The target is nuclear receptor 2C2-associated protein, a small protein whose binding site here is made mostly of loops. The binder is a 121-residue nanobody, numbered sequentially along its chain rather than by an antibody scheme.

Target sequence: MDNHCRVSSVLQRDVKQFGKQFLFDKNEDTCWNSDQGSSQWITIEFPQNVWVSQIHIQFQGGFSSKACILEGCQKDEEFVKIADFYPEDTNAHQRFTFSEQSVHKLKITFTNSTDLFGRIIVYHLDLHGHK

Starting nanobody: QVQLVESGGGLVQAGGSLRLSCAASGYSVDEYSSGWFRQAPGKEREGVAAMLKIGGYTLYADSVKGRFTISRDKGKNTVYLQMDSLKPEDTATYYCAAWLDGVSPSRGAQWGQGTQVTVSS

This is the structural model for those sequences.
Amino acid sequence: MDNHCRVSSVLQRDVKQFGKQFLFDKNEDTCWNSDQGSSQWITIEFPQNVWVSQIHIQFQGGFSSKACILEGCQKDEEFVKIADFYPEDTNAHQRFTFSEQSVHKLKITFTNSTDLFGRIIVYHLDLHGHK
Amino acid sequence: QVQLVESGGGLVQAGGSLRLSCAASGYSVDEYSSGWFRQAPGKEREGVAAMLKIGGYTLYADSVKGRFTISRDKGKNTVYLQMDSLKPEDTATYYCAAWLDGVSPSRGAQWGQGTQVTVSS
């Protein structure tokens, strides 16, 4: 049941301190911290198709995104847009619900970072739905 | 009392160089992240360069990478921006800022008053 996660970047490639593993470790003191850039993203590949209907995400305020694009695809297919969502720029846990989709991969693109260098900091990411 | 004072702006020909200085008082430049930001008329303020307290990591906007260099002098408590190969597109008011790690400059920085840089063709 181990999902394959990739991220666009990690601050100064310091994966030990800021790597993708901290998105899912349920530790409030650890986070993914991207490097600078105009577009940051996370992809998740599931071992089998899953039905997803909700994103639960927690940012660091000042390092969130005013606009996000959720995309999904089937195995060996190109990403198609599922939804746009618009987080608040806070440390609160936030949930975004969308029409249930069956996907093999998901991609979240952070298109409008609230950080002046385009960084994104995420303490927690979880996807809800069913198999 | 934390204060930041920029200097070194002015008018320069395209291809030229300028060095901006940001003199800090009321704190040590070792204790904060430091950075340079700019704003052209009718545009939003954007990040140019930063030196993070943690690890001394540096950040540069893609548009200035390879042309601009951020540095600091602990003895003078001053942060610098060396700007080489200047282009008309670099014309803006340049602001120095200091902030604590874990706080975005957009939410919790101390700002200087700004210094004008104008690059003529």

At the start, the nanobody's CDR2 lies against the target's Leu11, Gln12 and Asp14, while CDR3 reaches the loop around the target's Gly62 and Phe63. The target's Leu116 and Phe117 form a hydrophobic patch, met by the binder's Phe37, Gly47, Ala50 and Leu59. All structures and binding effects described here are computed, and none has been measured. Each candidate is compared with the baseline, the best design up to that point.

The first candidate, G102W+V103E, is computed to be favorable. In CDR3, Gly102 only grazed the target's Gln60. Trp102 lays its broad ring against the target's Cys31, Gln60 and Ile121, and its backbone hydrogen-bonds to Gln60. Next door, Glu103 gives up the valine's faint touch on the target's Phe63 and finds no lasting partner, while the binder's Leu59 slips off the target's Arg119. The tryptophan looks like the useful half, though this pair alone cannot show that. Both changes enter the baseline.

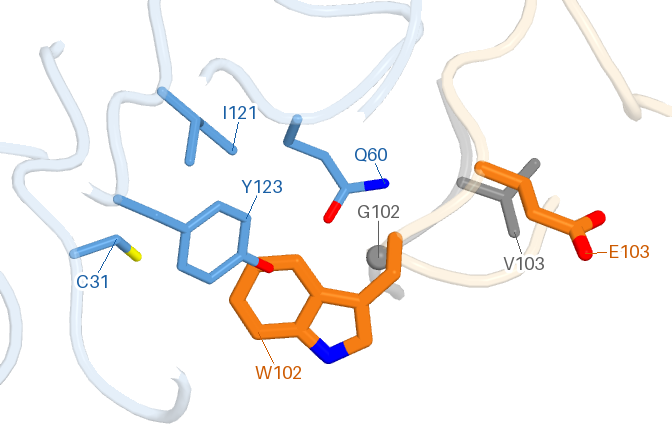
G102W+V103E beside the target's Cys31, Gln60, Ile121 and Tyr123, with old side chains in gray, new ones in orange and target residues in blue. Throughout, dashed lines are the polar contacts of just the one model drawn; the discussion ignores those that don't recur across predictions.

With G55K, predicted affinity is higher. Gly55, in CDR2, had no stable contact with the target. Lysine's long side chain reaches the target's Asp14 to form a salt bridge and also hydrogen-bonds to Gln17, in a short helix. A positive charge on a flexible arm suits this acidic, polar corner, and Lys55 is carried forward.

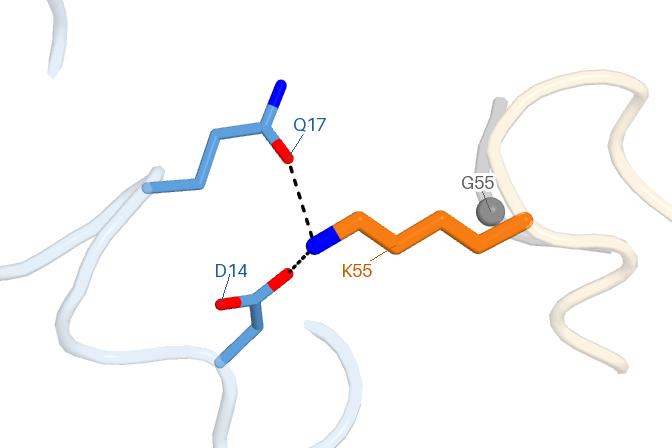
G55K with the target's Asp14 and Gln17.

R107S is expected to be a weaker binder. In the baseline, CDR3's Arg107 rests on the target's Gly61 and Gly62 and holds Asp89 through both a salt bridge and a hydrogen bond to its backbone. Serine, short and uncharged, keeps none of this. The binder's Trp102 also loses its contact with Cys31 and its hydrogen bond to Gln60, which suggests that the arginine helps position the rest of the loop. Arg107 stays.

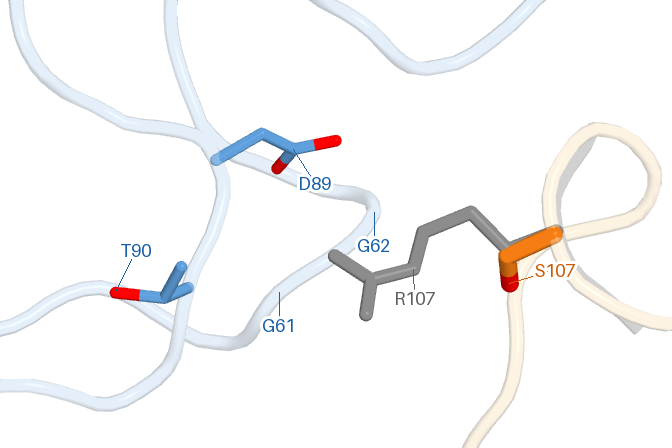
R107S near the target's Gly61, Gly62, Asp89 and Thr90.

The candidate Y57D+S106I is much less likely to bind, by the model. CDR2's Tyr57 had covered the target's Leu11, Gln12 and Asp14, with a hydrogen bond to Asp14, and CDR3's Ser106 had bonded to the backbone of the target's Thr114. The variant cannot be placed reliably, so its contacts are unknown. An aspartate could be repelled by Asp14, and isoleucine has no hydroxyl to offer, but either change could be responsible. Neither is kept.

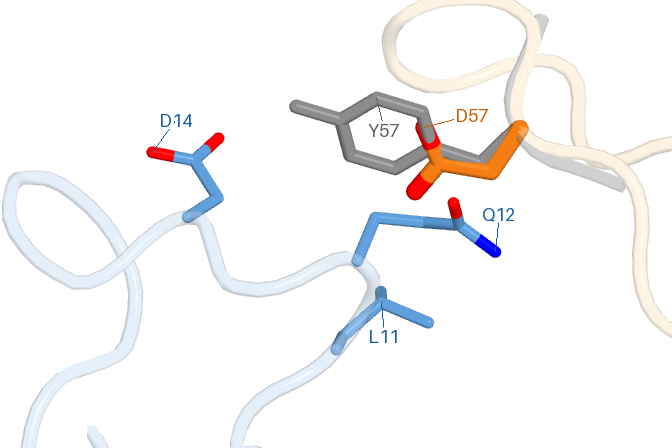
Y57D, laid onto the baseline's pose, with the target's Leu11, Gln12 and Asp14.

L100D+A109G is expected to be a stronger binder. Neither of these CDR3 positions has a persistent contact with the target, before or after. Two hydrogen bonds actually disappear, from the binder's Ser104 and Ser106 to the backbones of the target's Gly62 and Thr114. The contacts do not explain the gain, though a shift in the loop's preferred shape is possible. The pair joins the baseline.

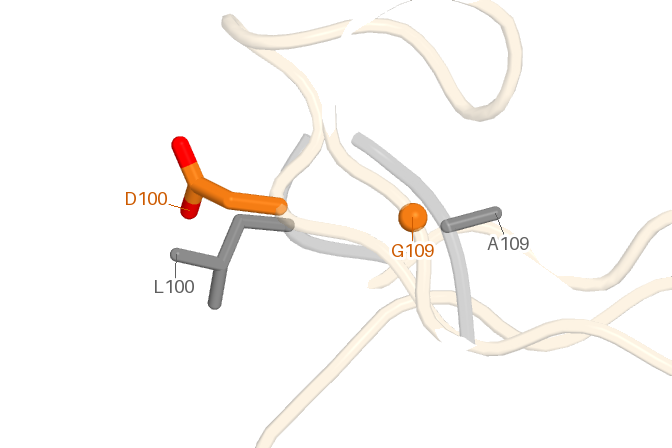
L100D+A109G, with no target residue close enough to be drawn.

Next, K55G is computed to be strongly unfavorable. Going back to glycine removes the salt bridge to the target's Asp14 and the hydrogen bond to Gln17. The binder's Leu59 regains its contact with the target's Arg119, evidently too little to compensate. Position 55 has now been tested alone in both directions, and the baseline keeps its lysine.

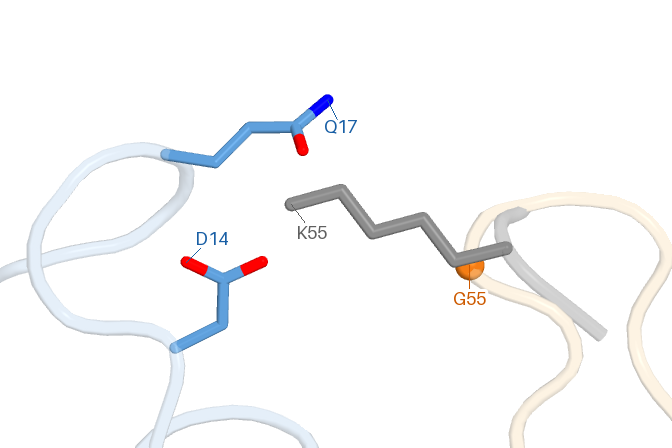
K55G with the target's Asp14 and Gln17.

For I54L+W102Y, predicted affinity is lower. At CDR2 position 54, leucine sits against the target's Phe18 just as isoleucine did. Tyr102 keeps the backbone hydrogen bond to the target's Gln60 and the contact with Ile121, but no longer packs against Cys31 or Gln60. The smaller ring's reduced coverage is the likelier cause, although the leucine may contribute. The baseline is unchanged.

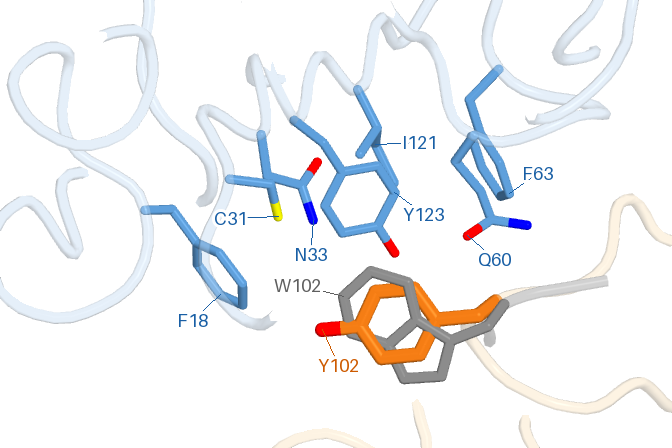
W102Y among target residues including Cys31, Gln60 and Ile121.

K55G+W102G is expected to be a far weaker binder. Gly55 loses the target's Asp14 and Gln17, and Gly102 loses all of the tryptophan's packing on Cys31, Gln60 and Ile121, keeping only the backbone hydrogen bond. The binder's Leu59 again picks up the target's Arg119. Since K55G alone already carries a large predicted penalty, this pair says little about the tryptophan's share. Both changes are dropped.

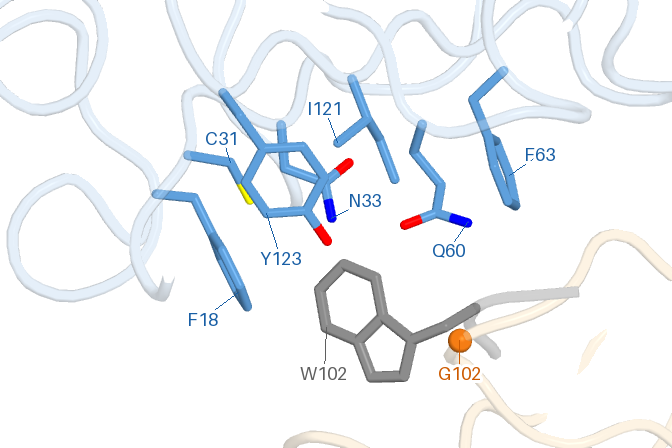
W102G with the target's Cys31, Gln60, Ile121 and their neighbors.

By the model, L59P+S106N is much less likely to bind. CDR2's Leu59 had pressed against the target's Phe117, while Ser106 was by now only brushing Thr114. No dependable bound structure emerges. Proline lacks a backbone NH and restricts the chain, so it could distort the stretch whose residues 58 and 60 hydrogen-bond to the target. The asparagine's part cannot be separated out, and the candidate is set aside.

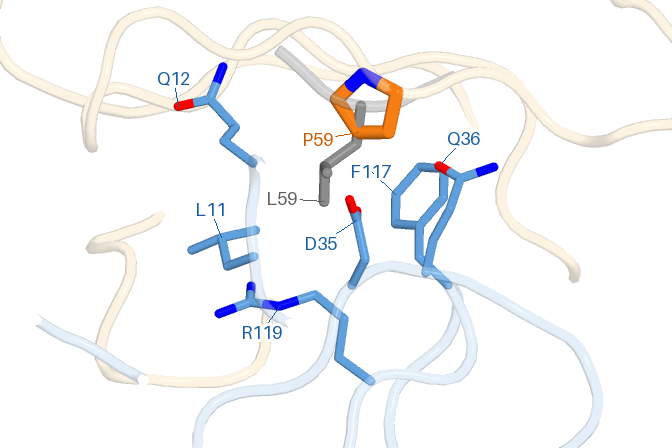
L59P near target residues including Gln36, Phe117 and Arg119.

T58Y+S104L gives a much lower predicted affinity. Tyr58 preserves the threonine's hydrogen bond to the target's Gln12, which needs only the binder's backbone. Ser104 had nestled against the target's Gly62 and Phe63, whereas Leu104 touches only Gly62, and Trp102 comes away from Cys31 and Gln60. New contacts from the binder's Leu59 to Arg119 and Arg107 to the Gly61 backbone do not make up for it. Leucine may be too bulky here and displace CDR3, though the tyrosine is not ruled out. The baseline holds.

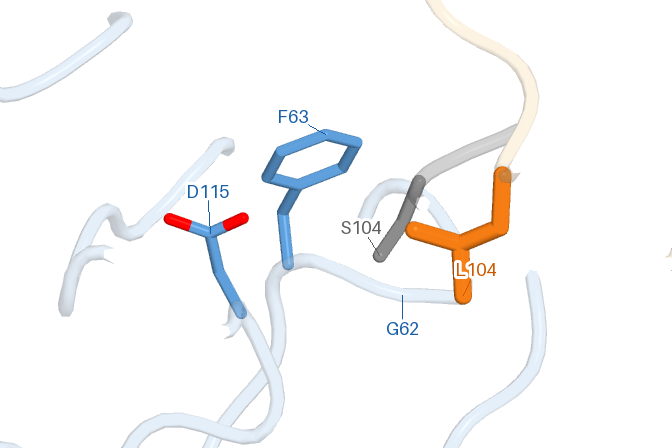
S104L with the target's Gly62, Phe63 and Asp115.

The combination Y57E+W102N is computed to be highly unfavorable. It removes two aromatic side chains, the tyrosine over the target's Leu11, Gln12 and Asp14 and the tryptophan over Cys31, Gln60 and Ile121. The resulting pose is too uncertain to read. Glutamate would bring a like charge toward Asp14, and asparagine offers little nonpolar surface, so both are plausible culprits. Neither is adopted.

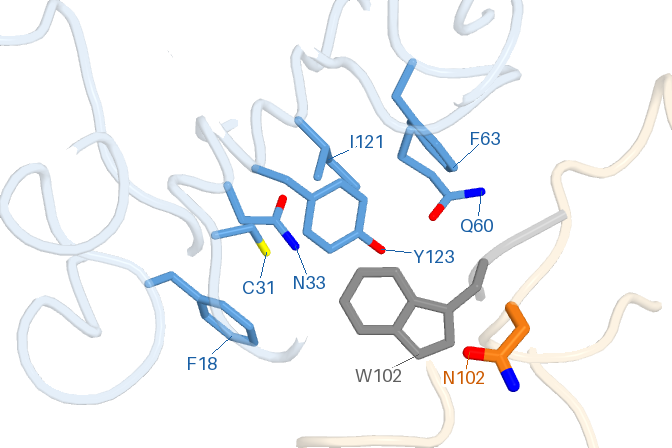
W102N, laid onto the baseline's pose, with target residues including Cys31, Gln60 and Ile121.

With K55N, the nanobody is expected to bind far more weakly. Asparagine is polar, but shorter than lysine and neutral. It loses the target's Asp14 and Gln17 and merely skims Gln12. Its neighbors shift too: Tyr57 leaves Asp14 to pack on and hydrogen-bond with the target's Asp35, and Thr58 loses its backbone bond to Gln12. Together with the glycine results, this suggests that position 55 needs reach and positive charge. Lys55 remains.

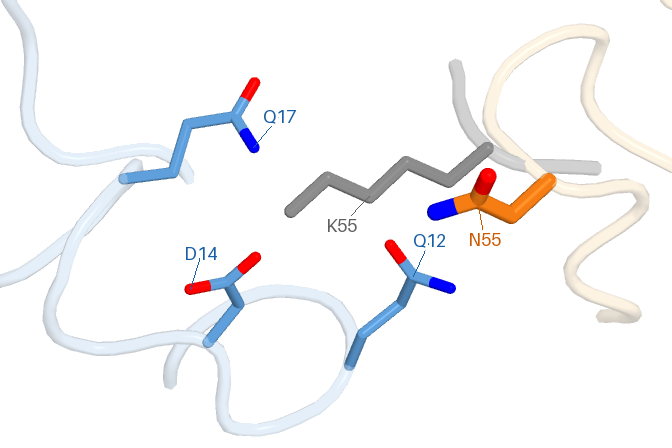
K55N with the target's Gln12, Asp14 and Gln17.

W102G on its own lowers predicted affinity. The backbone hydrogen bond to the target's Gln60 survives, but the packing against Cys31, Gln60 and Ile121 is gone. This isolates the tryptophan and supports the idea that its value lies in the surface its side chain covers. It stays in the baseline.

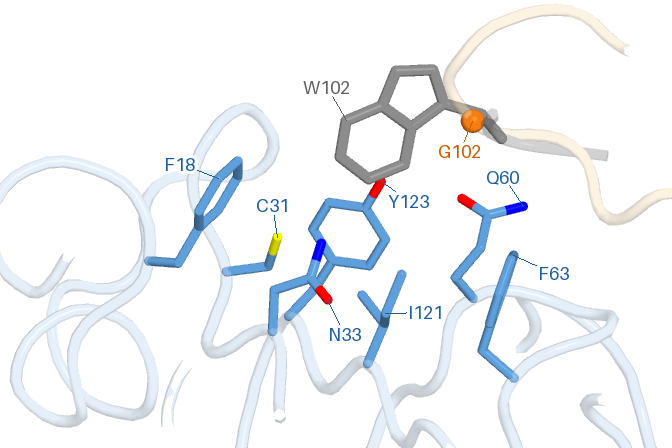
W102G beside target residues including Cys31, Gln60 and Ile121.

The candidate L59N+S104N is far less likely to bind, according to the model. Asn59 still touches the target's Phe117 and adds packing and a hydrogen bond with Gln36. Asn104 hydrogen-bonds to the backbone of the target's Gly62 but loses Phe63. Meanwhile, the backbone-to-backbone bond between the binder's framework Gly47 and the target's Leu116 breaks. The new polar contacts apparently cannot offset a poorer fit at these hydrophobic residues, though the blame cannot be divided between the changes. Both are discarded.

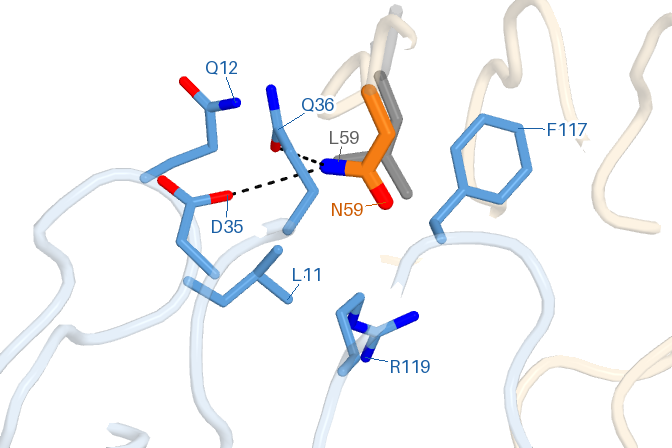
L59N near target residues including Gln36 and Phe117.

Y57L is computed to be very unfavorable. Leucine still covers the target's Leu11 and Gln12, but has no hydroxyl for Asp14 and no longer touches it. Other CDR2 contacts go too: the binder's Leu52 loses Leu11, Lys55 loses Gln17, and Thr58 loses Gln12. Tyrosine seems to brace the whole loop through its ring and hydroxyl together, which would also fit the aspartate and glutamate results. Tyr57 is retained.

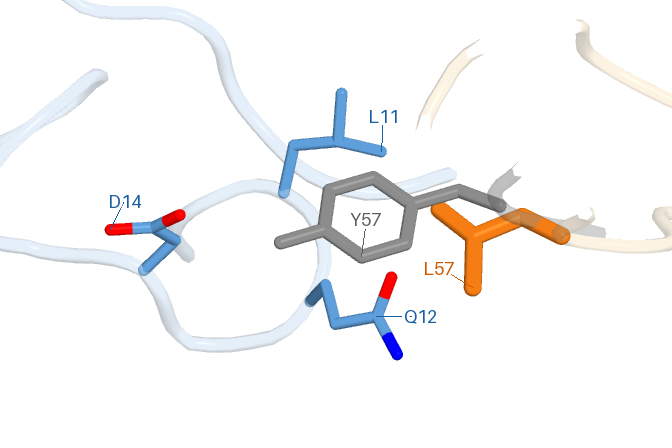
Y57L with the target's Leu11, Gln12 and Asp14.

For A50G+L59R, predicted affinity is much lower. Both original CDR2 residues lean on the target's Phe117. Glycine removes a methyl group from that patch, and arginine brings a charge to it, not far from the target's Arg119. The model finds no trustworthy pose, so these explanations are tentative, and the candidate is not taken up.

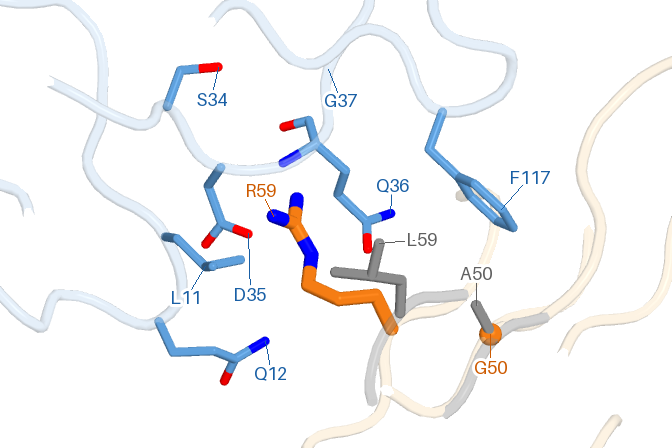
A50G+L59R, laid onto the baseline's pose, with target residues including Gln36 and Phe117.

The best design overall carries G55K+L100D+G102W+V103E+A109G. It is expected to be a much stronger binder than the starting nanobody, with moderate confidence in its modelled interface.

Final nanobody: QVQLVESGGGLVQAGGSLRLSCAASGYSVDEYSSGWFRQAPGKEREGVAAMLKIKGYTLYADSVKGRFTISRDKGKNTVYLQMDSLKPEDTATYYCAAWDDWESPSRGGQWGQGTQVTVSS

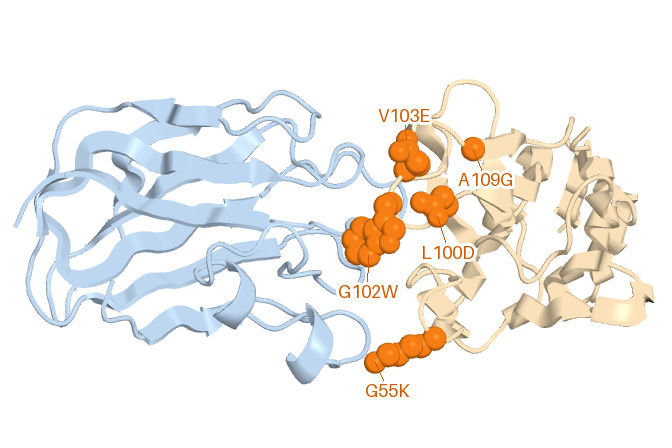
The final complex, with the target in pale blue, the binder in pale orange and the side chains that differ from the start as orange spheres.

For this target, the predictions favor four binder side chains, each supported by a single-change comparison. Long, positive residues at 55 and 107, here lysine and arginine, pair with the target's Asp14 and Asp89. Tyrosine at 57 covers the target's Leu11 and Gln12 while bonding to Asp14, and a large aromatic at 102, tryptophan among those tried, spans Cys31, Gln60 and Ile121.

Paired changes suggest, less firmly, keeping nonpolar Ala50 and Leu59 against the target's Phe117 and a small Ser104 beside its Gly62 and Phe63. Asp100 and Gly109 are favored together for reasons the contacts do not reveal. The predictions argue against short, neutral residues at 55 or 107, leucine or acids at 57, smaller side chains at 102, and proline, polar or charged residues at 59.